# Mutating a nanobody against a Rhodocyclales response regulator

The target was a response regulator from Rhodocyclales.

Target sequence: MPSPATILLVDDSRASRMLCASVMRSQRPDLNLLEAGNGEAALEILSTARPDLAVLDMNMPGISGLELAEKIRVSHPDITLALLTANVQEAIQRRAAGLGVRFFRKPIGEAVISDILQLLD

Starting nanobody, numbered sequentially rather than by an antibody scheme: QVQLVESGGGLVQPGGSLRLSCAASGFTSSNFIEAWFRQAPGKEREGVSWLVAALDLPTYVDSVKDRFTISRHNANNTVYLQMNMLKPEDTAIYYCAAFVLEDYGGSNGEEEYWGQGTQVTVSS

Computed backbone of the complex, before any changes:
């Protein structure tokens, strides 16, 4: 049997992380979930763990989701990156594409989470 | 204004059961998460179980999975936490919480509401 996939959730909203976690586990009950409330906490987790997928919110205090993605691409190029955000500006989508970051739009629900989890397959 | 009132805490022997209740009032939205958190002496507050109301979707942390059950009774706006097979490690102040989910297109932040807490002590 394959090992459970590990996903890092980075979002400054506790409620958004709780909602994501609930929907993700309802679709894949054995996921290993790591959580961070900001980019600095996320980088600290990445210093000791290697998730298969990191799901990043764009608008966070401190460094943005795209700034975090740039740093992860340098230090951990093998991690799959997804941006999950309400911010749908075309410039953000172009920057995500240039970094090889898959772009997904909030609100958090079953369909968007299903699409994100397919990145593990 | 959302108000949350917990009840049902107490002293119980290892292996025993308790049922916590959280009476909620003042919700103006159906898009919220109702949750139980706990804080043991000298530790940080941690989530235990939560329910996404719109989806009727419960979630449990691994340490309580298969022992605790969260449920909601819509007629009286009360959330319950049934705690079975209690262990000394479950000793904590248990807090009811609610998180109102805003439309992702413009929220200035999410509203969090917390009860005052109820003590659960598991001791022989």

All structures and outcomes here were computed, not measured, so real binding may differ.

## Trial 1: L57→I/T59→S/E112→N

In the starting nanobody, our first template, CDR2 residue L57 lay against target S22, V23 and S26, and T59 hydrogen-bonded to S22. In CDR3, E112 grazed target R14.

Incorporating L57→I/T59→S/E112→N was predicted to reduce affinity sharply. S59 kept the hydrogen bond, but I57 lost target S26 and N112 made no stable contact. Isoleucine branches nearer the backbone than leucine and may have fitted this helical surface less well.

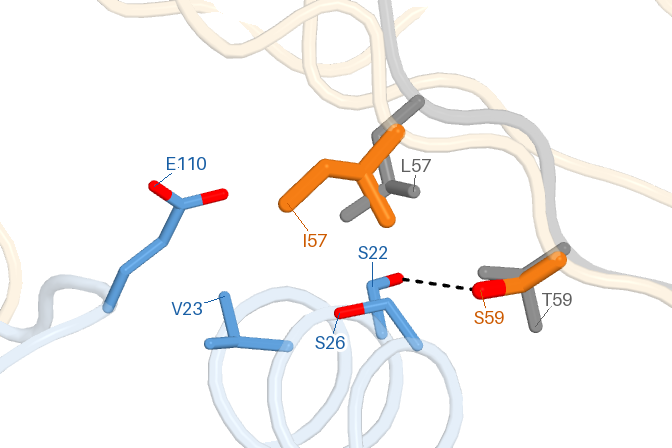
L57→I and T59→S near target S22, V23, S26 and E110, with old side chains gray, new ones orange and target residues blue. Here and below, any dashes link polar atoms that lie close in one sampled model; the text counts only contacts that most of the models share.

## Trial 2: F99→M/D103→A/Y104→T

Within CDR3, F99 rested on target R14 and M18, Y104 on target P107, and D103 had no lasting partner.

The predicted outcome for engagement of the target was essentially no change, so the template stayed. M99 met target A15 and M18, while A103 and T104 were unengaged. Binder E112 gained a salt bridge to target R14 and T59 packed against target S22, perhaps offsetting the lost proline contact.

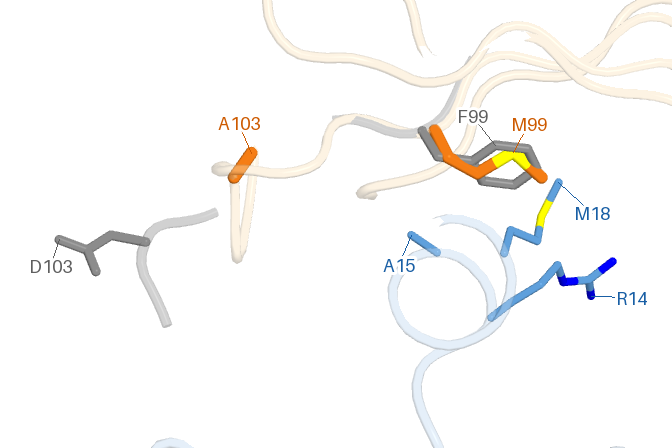
F99→M and D103→A with target R14, A15 and M18.

## Trial 3: D56→N/L57→V/E110→D

Binder D56 had no stable contact, L57 spanned target S22, V23 and S26, and binder E110 hydrogen-bonded to target S13.

Our model estimated that these mutations diminished binding. N56 remained unengaged, and D110 kept the bond while adding contact with target A15. V57 only brushed target S26, suggesting that valine was too short to cover the patch.

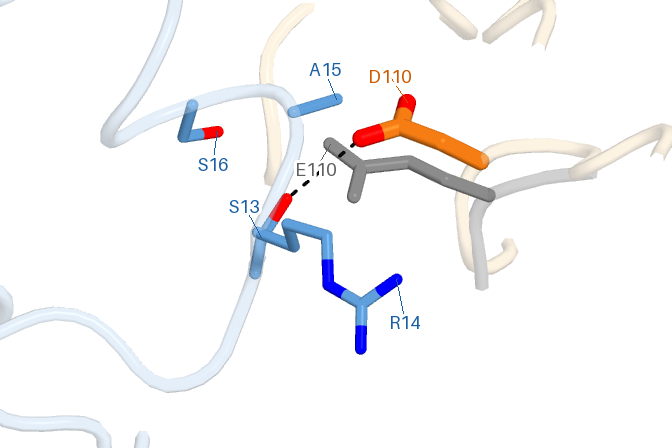
Binder E110→D with target S13, R14, A15 and S16.

## Trial 4: V52→I/F99→Y/L101→I

Binder V52 sat against target L19, F99 against target R14 and M18, and L101 against target A15.

Incorporating the three mutations lowered predicted affinity. I52 added target S22 and Y99 added target A15, but I101 left A15 and only skimmed target L19. The larger side chains may have crowded the helix rather than fitting it better.

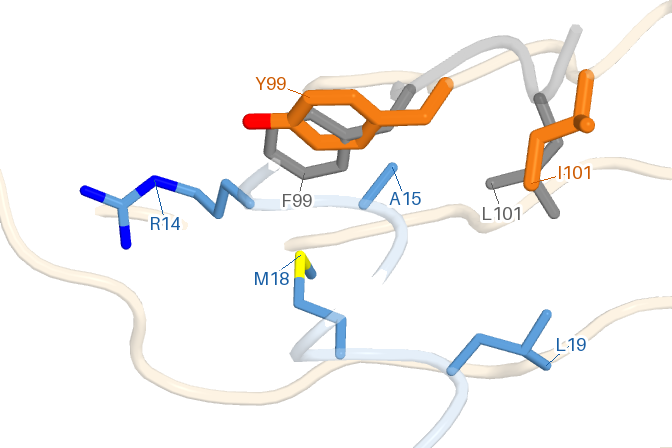
F99→Y and L101→I with target R14, A15, M18 and L19.

## Trial 5: L101→Y/D103→A/E110→D

In CDR3, L101 touched target A15, D103 was unengaged, and E110 hydrogen-bonded to target S13.

The modelled outcome for target engagement was an improvement, and this variant became the template. Y101 covered target A15 and L19, A103 grazed target P107, and D110 kept its bond. Binder S107 now hydrogen-bonded to target D12 and leaned on S13, while binder E112 formed a salt bridge with target R14. Broader helix coverage and the added polar contacts could both have helped, though no mutation was tested alone.

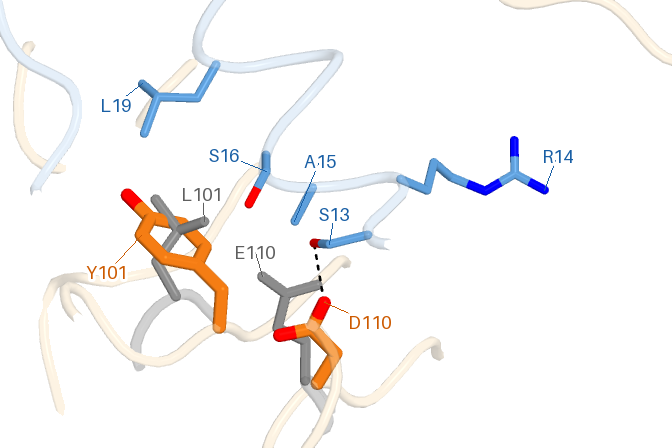
Binder E110→D and L101→Y with target S13, R14, A15, S16 and L19.

## Trial 6: L55→R/L57→Y/G106→S

Binder L55 lightly touched target L19 and V23, L57 covered target S22, V23 and S26, and G106 had no regular partner.

Our model estimated that this set greatly diminished binding. The nanobody shifted, leaving R55 and Y57 unengaged and S106 just reaching target N59. Binder W50 lost its hydrogen bond to target S22, and Y104 and S107 lost their packing against target P107 and S13, respectively. A charge and a bulky ring probably suited the largely nonpolar patch poorly.

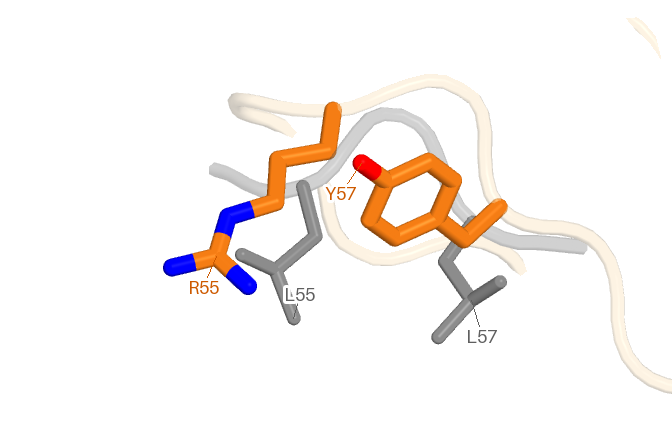
L57→Y and L55→R, with the old binder laid onto the new pose.

## Trial 7: Y101→H/Y104→V/G105→A

Binder Y101 lay across target A15 and L19, Y104 rested on target P107, and G105 made no stable contact.

Incorporating these mutations was expected to reduce affinity. H101 and V104 made only glancing contacts, and A105 had no steady one. Binder S107 let go of target D12 and S13, although the binder's Y60 backbone gained a hydrogen bond to target R25. Smaller, more polar histidine may have covered the helix less effectively.

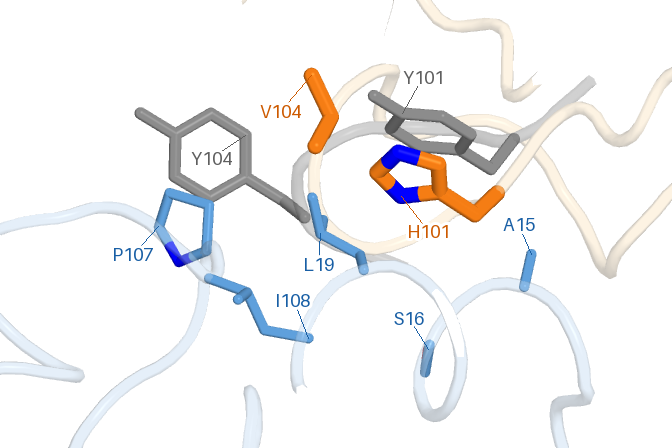
Y104→V and Y101→H with target A15, S16, L19, P107 and I108, the old binder overlaid on the new pose.

## Trial 8: I33→F/L57→R/A103→F

CDR1 residue I33 nestled against target A15, M18 and L19. Binder L57 spanned target S22, V23 and S26, and A103 grazed target P107.

The computed outcome for engagement was a large loss. F33 lost target L19, and R57 retained only target S26. F103 packed against target P107 and F99 gained target A15, but binder Y104 and S107 lost their packing. The additions apparently could not compensate for poorer coverage of the helix.

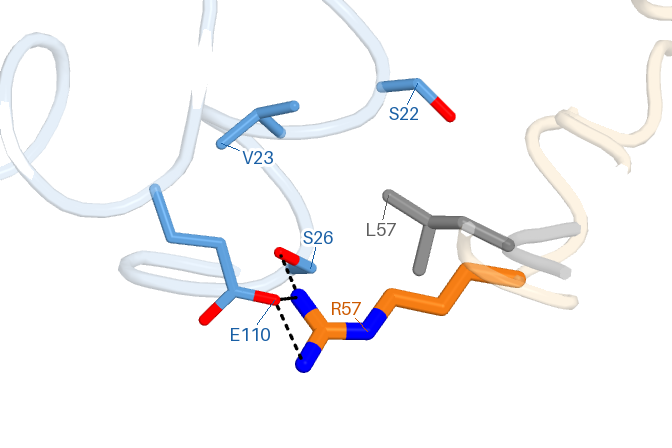
L57→R with target S22, V23, S26 and E110.

## Trial 9: I33→P/G106→N/E112→K

Binder I33 contacted target A15, M18 and L19, G106 was unengaged, and E112 paired with target R14.

Our model estimated far weaker binding and could not place the nanobody reliably, so no new contacts could be read. Proline may have distorted CDR1, and lysine would have put a positive charge near the target's arginine.

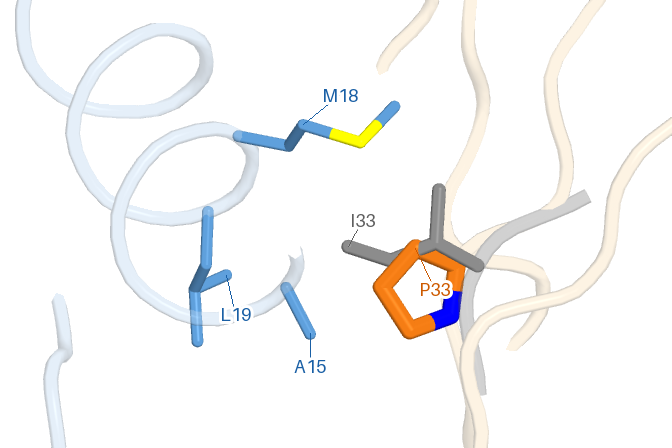
I33→P with target A15, M18 and L19, the variant laid onto the earlier design's pose.

## Trial 10: L55→M/T59→R/S107→D

Binder L55 skimmed target L19 and V23. T59 packed against and hydrogen-bonded to target S22, while S107 bonded to target D12 and touched S13.

Incorporating this set cut predicted affinity sharply. The pose shifted, all three positions disengaged, and binder W50 lost its hydrogen bond to the target M18 backbone. Arginine may have been too long to replace threonine, and D107 could have been repelled by target D12.

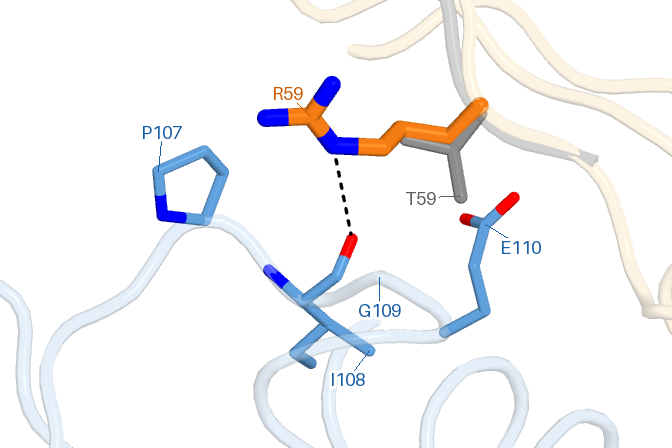
T59→R with target P107, I108, G109 and E110, the old binder laid onto the new pose.

## Trial 11: L55→T/T59→S/D110→G

Binder L55 sat at the edge of target L19 and V23, while T59 and D110 hydrogen-bonded to target S22 and S13, respectively.

The predicted outcome for engagement was about the same, and the template was kept. However, the nanobody adopted a different pose, with S59 brushing target I108, G109 and E110, and binder T55 and G110 unengaged. The tie therefore said little about whether the original bonds were dispensable.

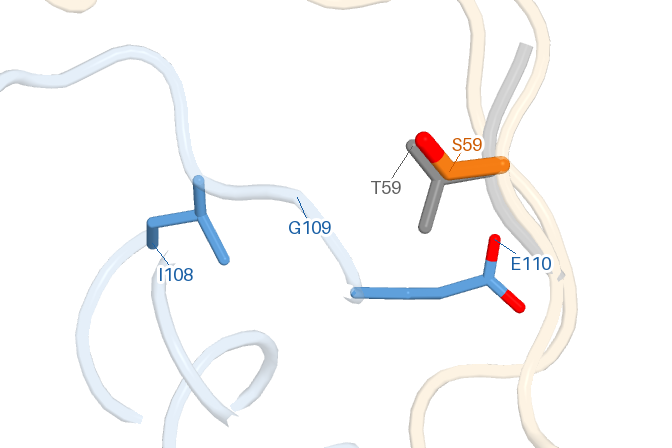
T59→S with target I108, G109 and E110, the old binder overlaid on the new pose.

## Trial 12: Y101→L/G105→R/D110→K

Binder Y101 covered target A15 and L19, G105 had no partner, and D110 bonded to target S13.

Our model estimated that the mutations weakened binding. L101 only grazed target L19, R105 and K110 were unengaged, and binder Y104 and S107 lost their contacts. Binder E102 gained a hydrogen bond to target S16 and a salt bridge to target K106. These seemingly could not make up for thinner packing and the missing carboxylate at binder position 110.

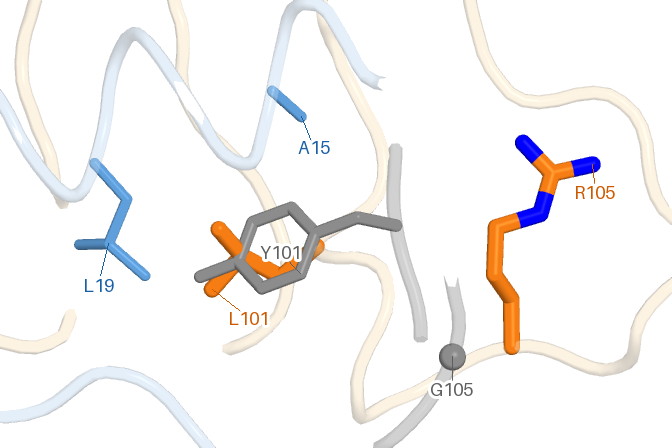
Y101→L and G105→R with target A15 and L19.

## Trial 13: A35→W/W50→I/F99→N

Binder A35 just reached target M18. W50 lay against that methionine and hydrogen-bonded to its backbone and to target S22, while F99 contacted target R14 and M18.

Incorporating these mutations was predicted to reduce affinity greatly, and no dependable pose emerged. Removing two aromatic side chains probably dismantled the packing around target M18, and the new tryptophan may not have had room.

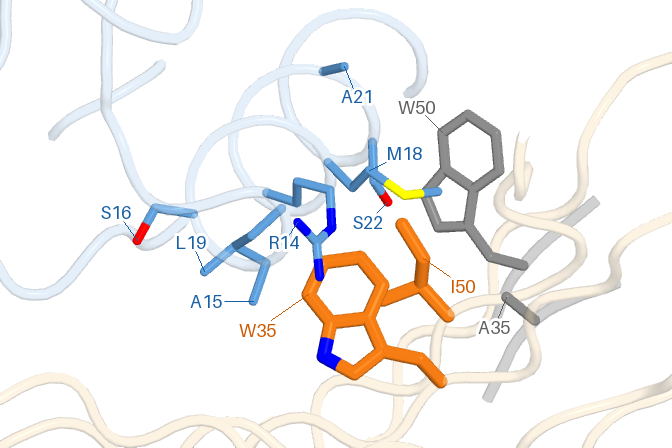
W50→I and A35→W with target R14, A15, S16, M18, L19, A21 and S22.

## Trial 14: P58→R/Y104→T/G106→S

Binder Y104 rested on target P107, whereas P58 and G106 had no stable contacts.

The modelled outcome for engagement was an improvement, making this the template. R58 was unengaged, T104 lightly touched target A86, K106 and P107, and binder S106 grazed target A86. Binder S107 lost target D12 and S13. These contacts did not explain the gain.

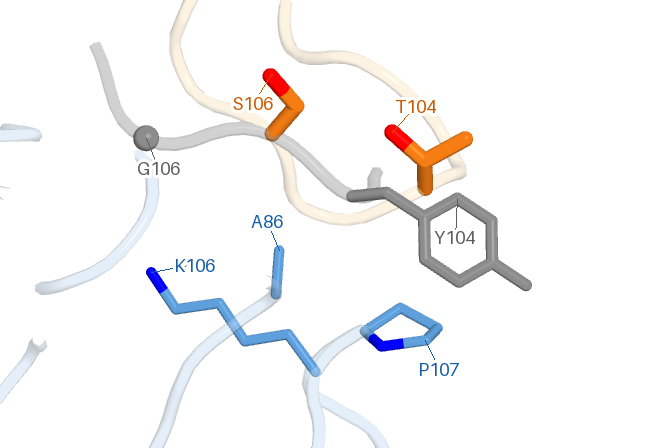
Y104→T and G106→S with target A86, K106 and P107.

## Trial 15: F32→V/E34→F/F99→M

In CDR1, F32 and E34 made no lasting contact, while binder F99 lay against target R14 and M18.

Our model estimated that this combination boosted binding, and it was kept. M99 held the same partners, V32 and F34 stayed unengaged, and Y101 lost target A15. The contacts offered no clear reason, though the mutations flanking binder I33 might have helped to position it.

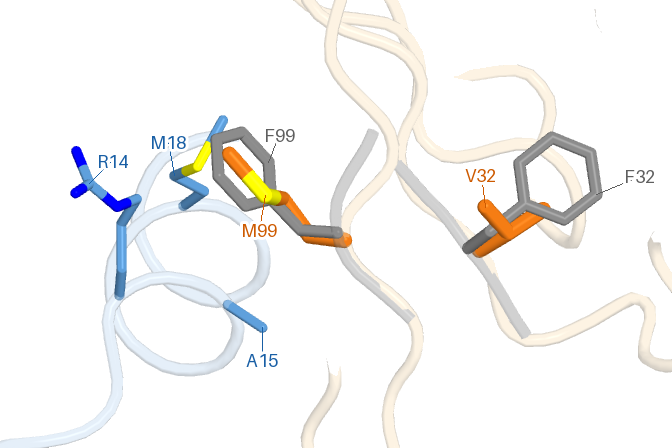
F99→M and F32→V with target R14, A15 and M18.

## The resulting design and what the target wants

The best design came from trial 15 and was predicted to bind far better than the start. It carried F32→V/E34→F/P58→R/F99→M/L101→Y/D103→A/Y104→T/G106→S/E110→D.

Final sequence: QVQLVESGGGLVQPGGSLRLSCAASGFTSSNVIFAWFRQAPGKEREGVSWLVAALDLRTYVDSVKDRFTISRHNANNTVYLQMNMLKPEDTAIYYCAAMVYEATGSSNGDEEYWGQGTQVTVSS

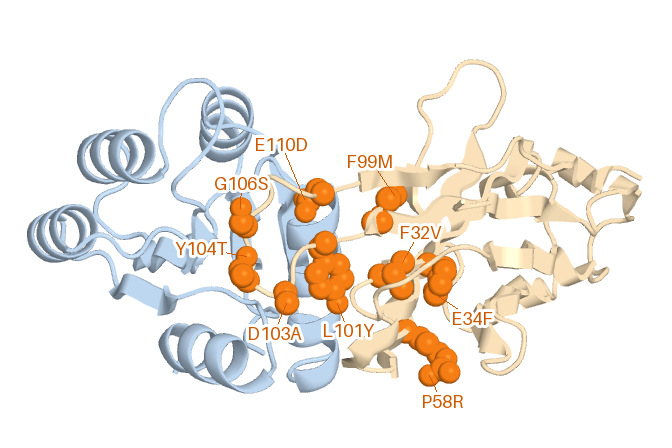
The final complex, with the target pale blue, the binder pale orange and side chains that differ from the start as orange spheres.

The predictions favored hydrophobic coverage of the target helix from R14 to S26. On the binder, that meant aliphatic I33, V52 and L57, aromatic F37 and W50, methionine or phenylalanine at 99, and tyrosine at 101. They also favored polar anchors: W50 bonding to the target M18 backbone and S22, a small hydroxyl side chain at 59 for target S22, and acidic residues at 110 and 112 for target S13 and R14. Binder positions 103, 104 and 106 were more accommodating.

Because mutations came in groups, the warnings are inferences. Every set that replaced binder I33, W50 or L57 fared worse, even with conservative replacements for L57. The predictions also argued against arginine at binder positions 55, 57 or 59, lysine at 110 or 112, and aspartate at 107, beside target D12.